Designing a nanobody against a Sulfuricurvum Spx/MgsR protein

A surface that sets a tryptophan and several leucines beside a glutamate and a histidine poses a mixed chemical problem. A binder has to cover nonpolar side chains while giving polar groups partners to replace the water they lose. Here that surface is a site of helices and loops on an Spx/MgsR family RNA polymerase-binding regulatory protein from Sulfuricurvum.

Target sequence: MVRVFGIKNCDSVKKALQFLNAHSVPYEFHDFKTAPVGKEKISQWGRLVPVSTLFNTKGTTYRTLGLKSLALDDSGKIGWMSEHNLLIKRPVIESPKGLIVGFDPSQYEGIFAHAGQ

Starting nanobody: QVQLVESGGGLVQPGGSLRLSCAASGFSLSSSRVRMLGWFRQAPGQGLEAVAAIIVRTGRAYYADSVKGRFTISRDNSKNTLYLQMNSLRAEDTAVYYCAAELRRSPESPDSKFYWGQGTLVTVSS

Predicted structure:
Amino acid sequence: MVRVFGIKNCDSVKKALQFLNAHSVPYEFHDFKTAPVGKEKISQWGRLVPVSTLFNTKGTTYRTLGLKSLALDDSGKIGWMSEHNLLIKRPVIESPKGLIVGFDPSQYEGIFAHAGQ
Amino acid sequence: QVQLVESGGGLVQPGGSLRLSCAASGFSLSSSRVRMLGWFRQAPGQGLEAVAAIIVRTGRAYYADSVKGRFTISRDNSKNTLYLQMNSLRAEDTAVYYCAAELRRSPESPDSKFYWGQGTLVTVSS
């Protein structure tokens, strides 16, 4: 089962869903705004990819919270992402072949070319 | 109405200490709607930066590298007041310090609003 986590009006999420639909890949969509993920899920992701890969430093939430100046280790980043899911890069895609963070069509081709078959 | 009022700023020599206070009204600091409490500062000619913050749900505090080991954020729920203890002050700590609180817009909403105090000036000078 492919699971896509994010918010639907994010450009990267739209592109990711468009790619999956175009390749007939079935998925479940999990909206951070209506079904937030907690520390346990984010920690599981952090064991699959570097925590810094999950941590969104380019969005309004990061700037508003002033997190650039705070000295956050991985545990701190996980804590902040758990409290504010918009600090998580979007989309996060759980697939049988691994965790994918962000919209990366080259990586999608490698993973979903086999899932569609 | 939600209000935050800072006090305790002033002139202090390098190496000195100050304690800033932030009196909250219109909400309780212990309310489950409070997501973050923090201190921010703005030095002359510079942007706003976070100094210290608490994630209220966990109680864990976080600090800027420039103040870690010297500053301590704390709160006294019986006085509905947030504090910043500033020790070993340096000239580069000179700034206007602002108290901030992030509250949920409604009890079950993932959306929040930030409330800010008016600021208190700290000057560290010989």
């Amino acid at each position: 089962m492919v699971r896509v986590f994010g918010i639907k009006n994010c450009d990267s999420v739209k592109k990711a869903l468009q790619f999956l639909n175009a390749h007939s890949v079935p998925y479940e969509f999990h909206d951070f705004k209506t079904a937030p993920v907690g520390k346990e899920k984010i920690s599981q992701w952090g064991r699959l990819v570097p925590v810094s890969t999950l941590f969104n430093t380019k969005g309004t939430t990061y700037r508003t919270l002033g997190l650039k100046s705070l000295a956050l280790d991985d545990s701190g980043k996980i804590g902040w992402m758990s409290e504010h899911n918009l600090l998580i890069k979007r989309p996060v895609i759980e697939s049988p072949k691994g965790l994918i963070v962000g919209f990366d069509p080259s990586q999608y081709e490698g993973i979903f070319a086999h899932a569609g078959q | 109405q939600v209000q935050l009022v800072e006090s305790g700023g002033g002139l202090v020599q390098p190496g000195g200490s100050l304690r800033l206070s932030c009196a909250a009204s219109g909400f309780s600091l212990s309310s489950s709607r409070v997501r973050m409490l923090g201190w921010f500062r703005q030095a002359p000619g510079q942007g706003l930066e976070a100094v210290a913050a608490i994630i209220v749900r966990t109680g864990r505090a976080y600090y800027a590298d420039s103040v870690k080991g010297r500053f301590t954020i704390s709160r006294d729920n019986s006085k509905n007041t947030l504090y910043l203890q500033m020790n070993s002050l340096r000239a580069e700590d000179t700034a206007v310090y602002y108290c901030a609180a992030e509250l949920r817009r409604s009890p079950e909403s993932p959306d929040s609003k930030f409330y800010w105090g008016q600021g208190t000036l700290v000057t560290v000078s010989s």

All structures and changes in binding come from computation, and none is measured. Numbering runs sequentially along each chain and follows no antibody scheme.

At the start, binder M36, A53, I55 and Y62 surround target W80, while binder R35, R57 and R104 form salt bridges with target E83. Each round modifies the incumbent, the best design so far.

Round 1 combines R35->Y in CDR1 with E102->Y in CDR3, and predicted binding deteriorates sharply. In the incumbent, R35 engages both the carboxylate and the backbone of target E83, while E102 hydrogen-bonds to target H84. The variant cannot be placed reliably. Exchanging charged groups for bulky rings plausibly disrupts this polar patch, though the two effects cannot be separated.

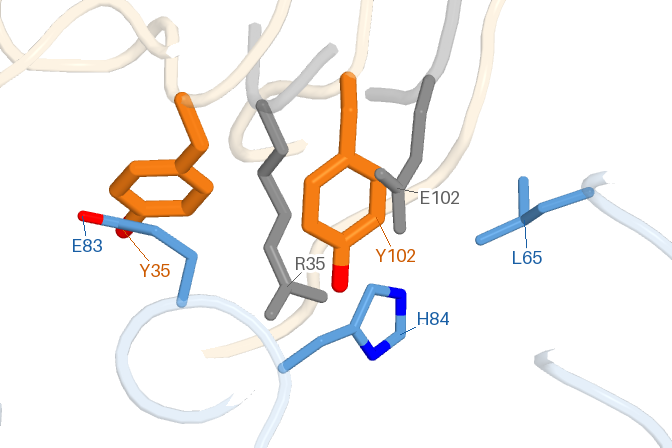
R35->Y and E102->Y near target L65, E83 and H84, with old side chains in gray, new ones in orange and target residues in blue. Here and below, any dashes link polar atoms that lie close in one sampled model; a bond that most other predictions lack is treated as absent in the text.

Round 2 tries Y62->P in CDR2, which loses heavily to the incumbent on predicted affinity. The tyrosine lies against target L72, G76 and W80, and with proline no convincing complex emerges. Proline probably cannot cover the same surface, and it may also distort the backbone.

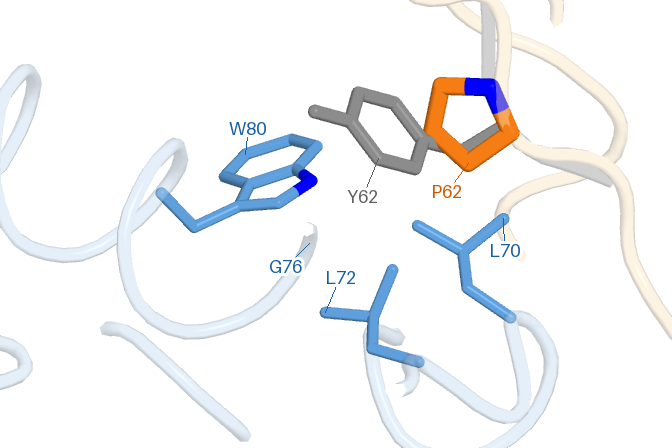
Y62->P beside target L70, L72, G76 and W80.

With R105->E and K113->E in round 3, modelled binding gets worse. Neither original CDR3 residue touches the target consistently, and the variant's placement is uncertain, so contacts do not explain the loss. Reversing two charges might alter the loop's shape or its longer-range electrostatics.

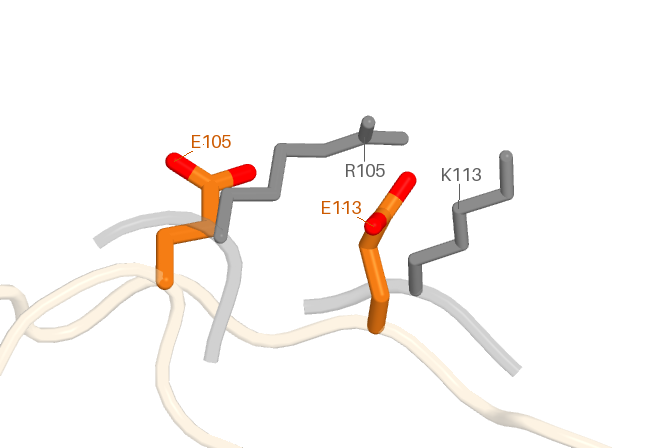
R105->E and K113->E, with no target residue near enough to draw.

Round 4 pairs Y62->S with E102->Q, which seems to hurt predicted binding badly. No dependable arrangement is found. Serine is probably too small to replace the ring against target W80, while glutamine removes a charge beside target H84. Either could contribute.

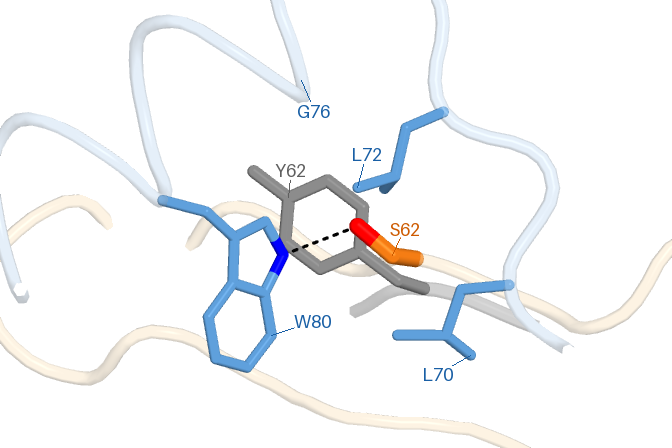
Y62->S beside target L70, L72, G76 and W80.

The takeaway from round 5, P110->W in CDR3, is that predicted binding improves. Proline only grazes target K33, whereas tryptophan rests against target F32, K33 and L86. Its broad ring appears to reach nonpolar surface that proline leaves uncovered. This variant becomes the incumbent.

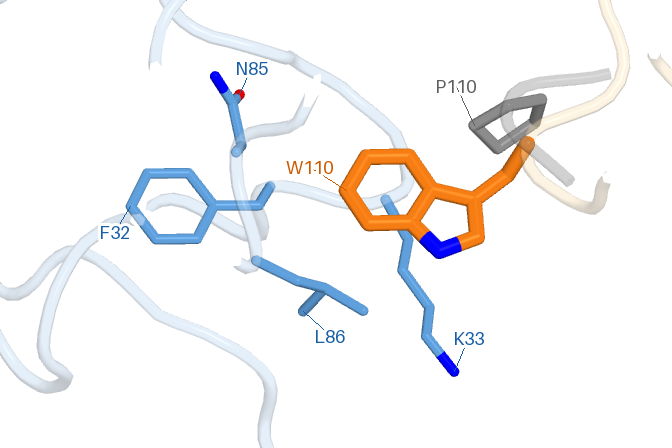
P110->W beside target F32, K33, N85 and L86.

In round 6, I55->S in CDR2 with W110->G loses by a wide margin on computed affinity. Serine hydrogen-bonds to target E83 but gives up isoleucine's packing against W80 and E83, and glycine merely brushes target K33 and P36. Other contacts shift too, with binder R57 losing its hydrogen bond to target S82. The new polar contacts apparently cannot repay the loss of two large nonpolar side chains.

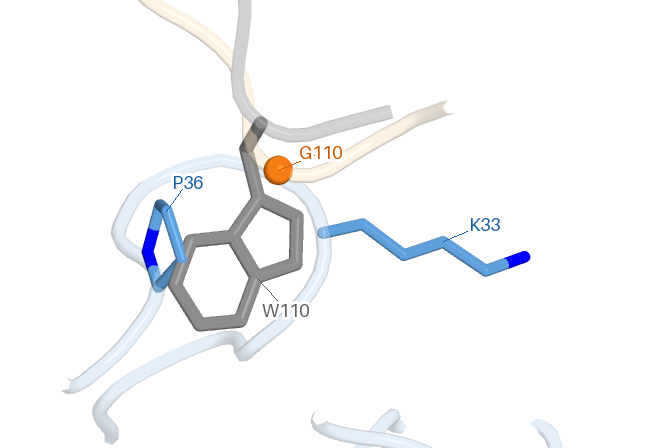
W110->G near target K33 and P36, with the old binder laid onto the new pose.

When round 7 introduces R35->Y and, in CDR2, R57->Y, predicted binding gets much worse. Both arginines pair with target E83 in the incumbent. The variant's geometry is unresolved, but neutral tyrosines cannot form those salt bridges, a likely cause of the decline.

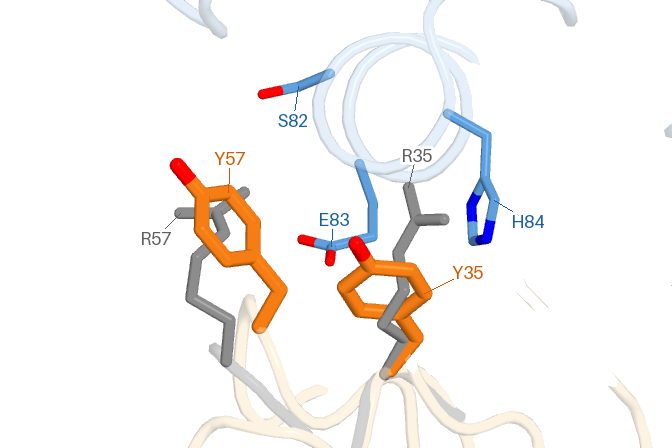
R35->Y and R57->Y near target S82, E83 and H84, with the variant laid onto the earlier pose.

Round 8 brings M36->A in CDR1 and R60->S in CDR2, which together seem to help predicted binding greatly. Alanine still touches target W80, while serine drops the arginine's hydrogen bond to target S75, and binder A64 loses contact with target S69. These contacts do not explain the gain. Shorter side chains might ease crowding or sacrifice less freedom on binding, but neither substitution is tested alone. Both pass into the new incumbent.

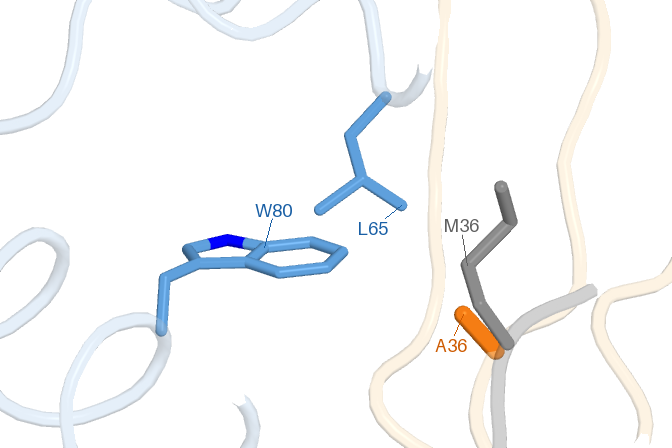
M36->A beside target L65 and W80.

For Y62->D with E102->L in round 9, expected binding deteriorates steeply. The complex is too uncertain to show new contacts. Aspartate would bring a charge to the nonpolar patch around target L72 and W80, and leucine's side chain cannot hydrogen-bond to target H84, so both are plausible liabilities.

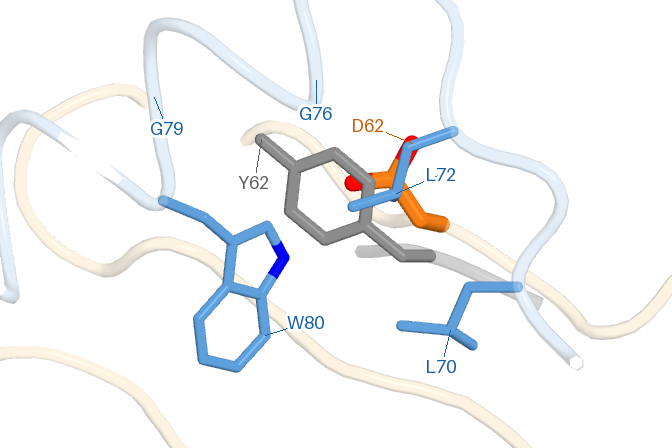
Y62->D beside target L70, L72, G76, G79 and W80.

Round 10 tests R35->K with E102->Q, and the variant falls far behind the incumbent on predicted affinity. It has no trustworthy bound structure. Lysine keeps the positive charge but lacks arginine's branched tip, which may be needed to reach both the side chain and the backbone of target E83. Neutralizing binder position 102 could also be responsible.

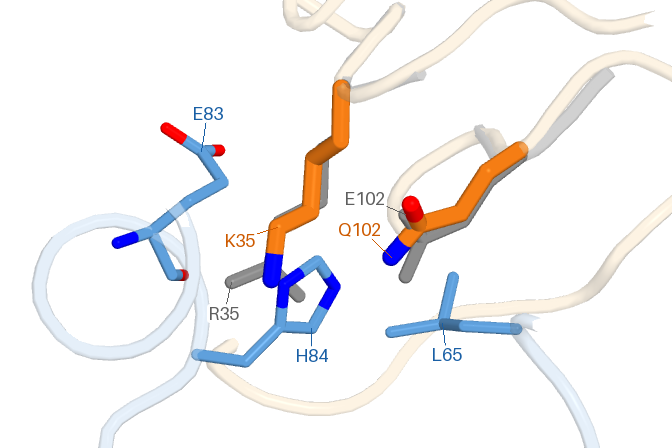
R35->K and E102->Q near target L65, E83 and H84, with the variant laid onto the earlier pose.

With E108->G and W110->P in round 11, modelled binding stays about where it was. Proline keeps contact with target K33 but loses L86, and binder position 108 makes no lasting contact either way. Given round 5, the glycine may offset the loss of tryptophan, or tryptophan may matter less in this background. The incumbent stays.

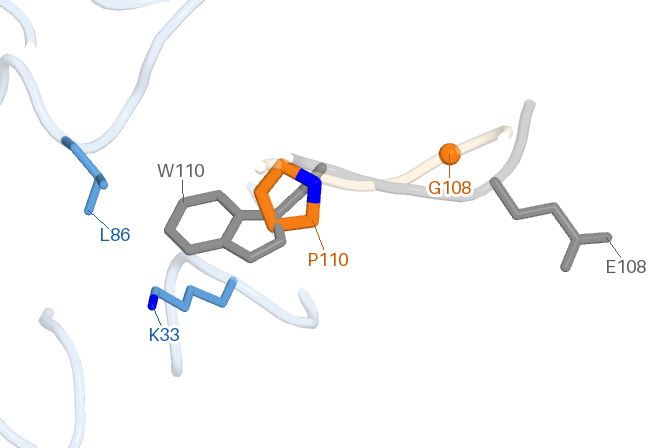
E108->G and W110->P, with target K33 and L86.

Round 12 combines A53->F and Y62->M in CDR2, which seems to damage predicted binding severely. Both original residues touch target W80, and the variant finds no clear docking position. Phenylalanine may crowd a space suited to alanine, while flexible methionine may be a poor stand-in for a flat ring.

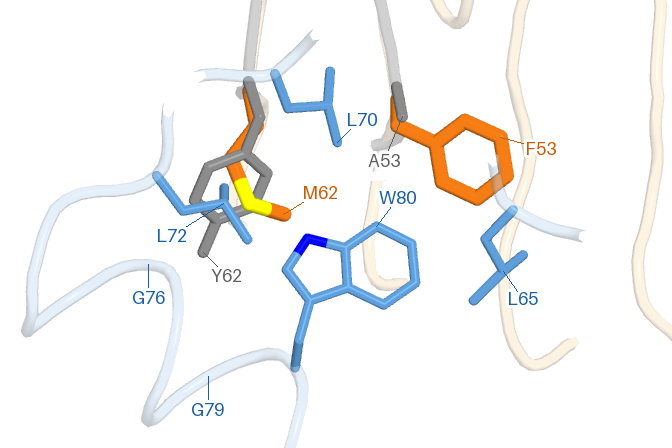
A53->F and Y62->M near target L65, L70, L72, G76, G79 and W80.

The verdict on R35->Y with W110->P in round 13 is a large drop in computed binding. The variant's contacts cannot be read with confidence. Because proline at 110 is tolerated in round 11, suspicion falls mainly on losing the arginine's hold on target E83 and H84, although this pair does not isolate it.

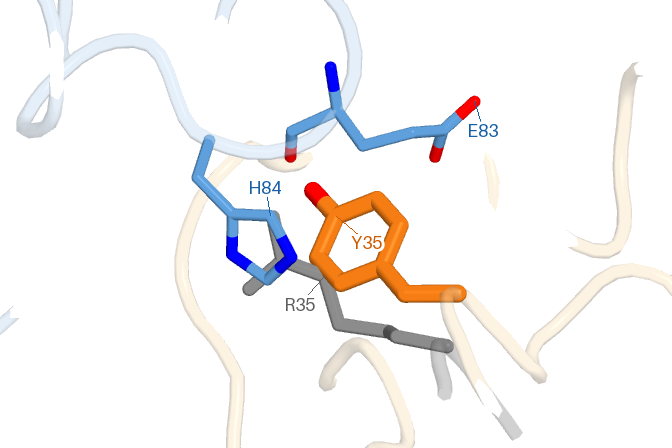
R35->Y beside target E83 and H84.

Round 14 makes the single substitution R57->L, which trails the incumbent badly on predicted affinity. Arginine offers a salt bridge to target E83 and a hydrogen bond to S82, whereas leucine scarcely reaches E83. Binder W110 gains contacts with target P36 and N85, but they do not compensate. This is direct evidence that R57 matters, probably through its charge and reach.

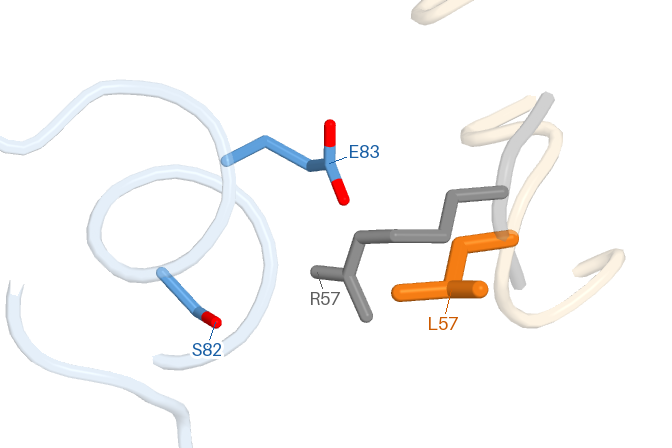
R57->L beside target S82 and E83.

When it comes to S109->D in round 15, predicted binding is essentially unchanged. Neither side chain at this CDR3 position engages the target steadily, so the added charge probably stays in water. The substitution is not kept.

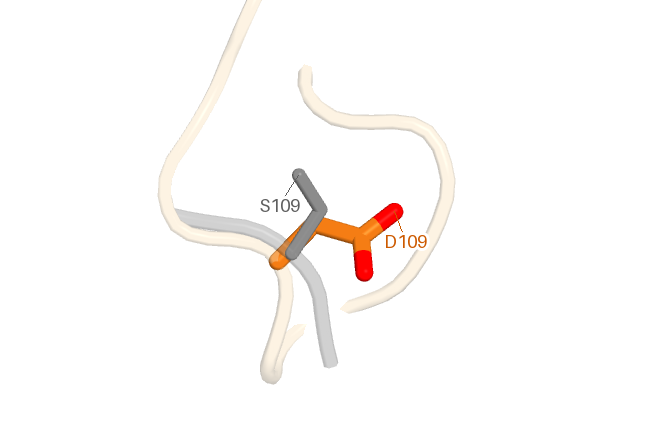
S109->D, with no target residue near enough to draw.

Round 16 joins R57->N to F114->Q, and modelled binding appears to suffer greatly. No reliable complex results. Asparagine cannot preserve the salt bridge to target E83, and glutamine removes a CDR3 ring from target T64 and L65. Round 14 suggests that losing R57 could suffice, leaving the importance of F114 unsettled.

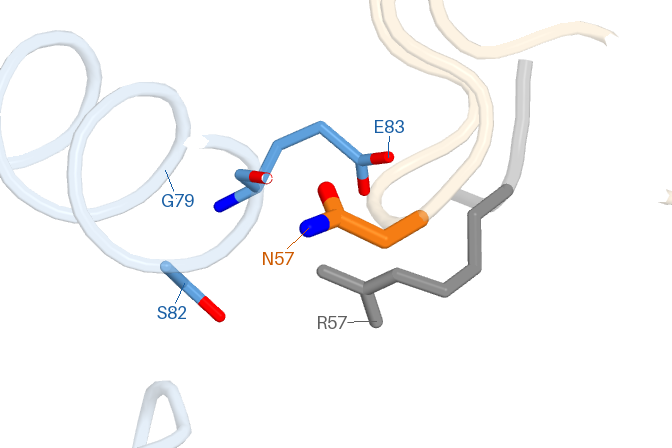
R57->N near target G79, S82 and E83, with the variant laid onto the earlier pose.

For E102->D with E108->G in round 17, the upshot is that predicted binding improves. Aspartate keeps the negative charge and the hydrogen bond to target H84, but packs against target L65 in place of H84. Binder R35 also gains packing against target E83. The shorter acid may fit better, though glycine, still without steady contact, could help by changing the loop's flexibility or charge. Both substitutions are carried forward.

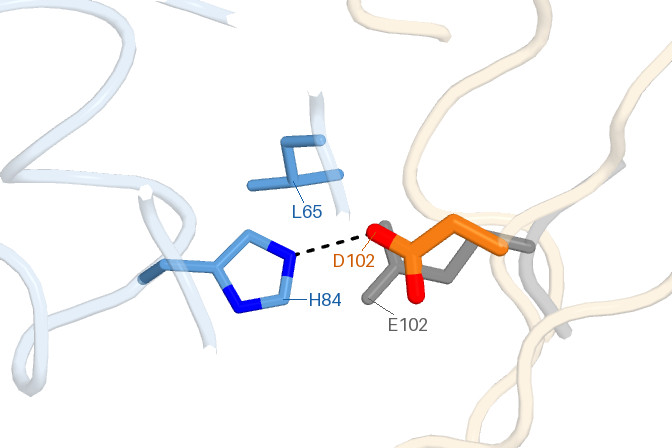
E102->D beside target L65 and H84.

Round 18 tries Y62->W, which loses decisively on expected affinity. Tyrosine sits against target L72, G76 and W80, while the tryptophan variant has no well-defined placement. An aromatic ring is evidently not enough, and the position seems to select for tyrosine's size and shape.

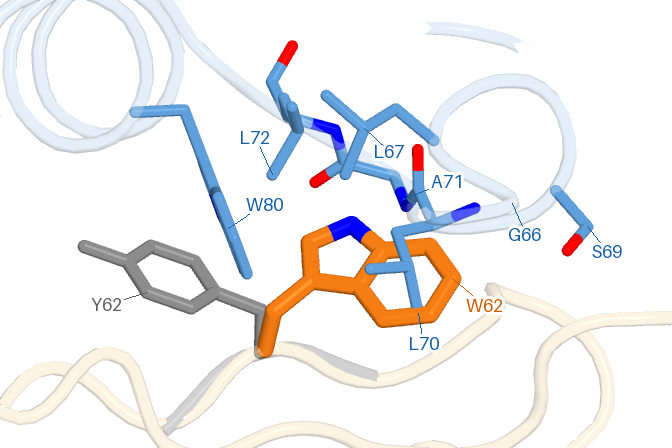
Y62->W near target L70, A71, L72, W80 and their neighbours, with the variant laid onto the earlier pose.

The best design overall comes from round 17 and carries M36->A, R60->S, E102->D, E108->G and P110->W. It is predicted to bind far better than the starting nanobody, and its interface is modelled with confidence.

Final sequence: QVQLVESGGGLVQPGGSLRLSCAASGFSLSSSRVRALGWFRQAPGQGLEAVAAIIVRTGSAYYADSVKGRFTISRDNSKNTLYLQMNSLRAEDTAVYYCAADLRRSPGSWDSKFYWGQGTLVTVSS

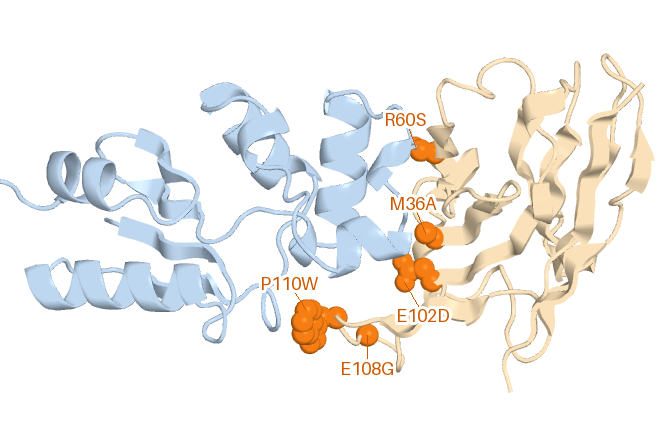
The whole final complex, with the target in pale blue, the binder in pale orange and side chains that differ from the start as orange spheres.

The predictions favor a binder that meets target E83 with arginines and fits closely around target W80. Binder R35, R57 and R104 supply the charge, with the clearest evidence for R57. Around W80, the favored arrangement is tyrosine at binder position 62, nonpolar isoleucine at 55 and small alanines at 36 and 53. Framework residues A50 and Y63, never varied, add backbone hydrogen bonds to target S69 and A71.

In CDR3, the predictions favor an acid at 102 facing target H84. Tryptophan at 110, against target I7, K33 and L86, appears useful but not indispensable, and binder F114 covers target T64. They argue against replacing Y62, even with tryptophan, against removing R35 or R57, and against reversing the charges at 105 and 113 together. Every pair that neutralizes 102, enlarges 53 or makes 55 polar also fares poorly, though each shares the blame with a second substitution.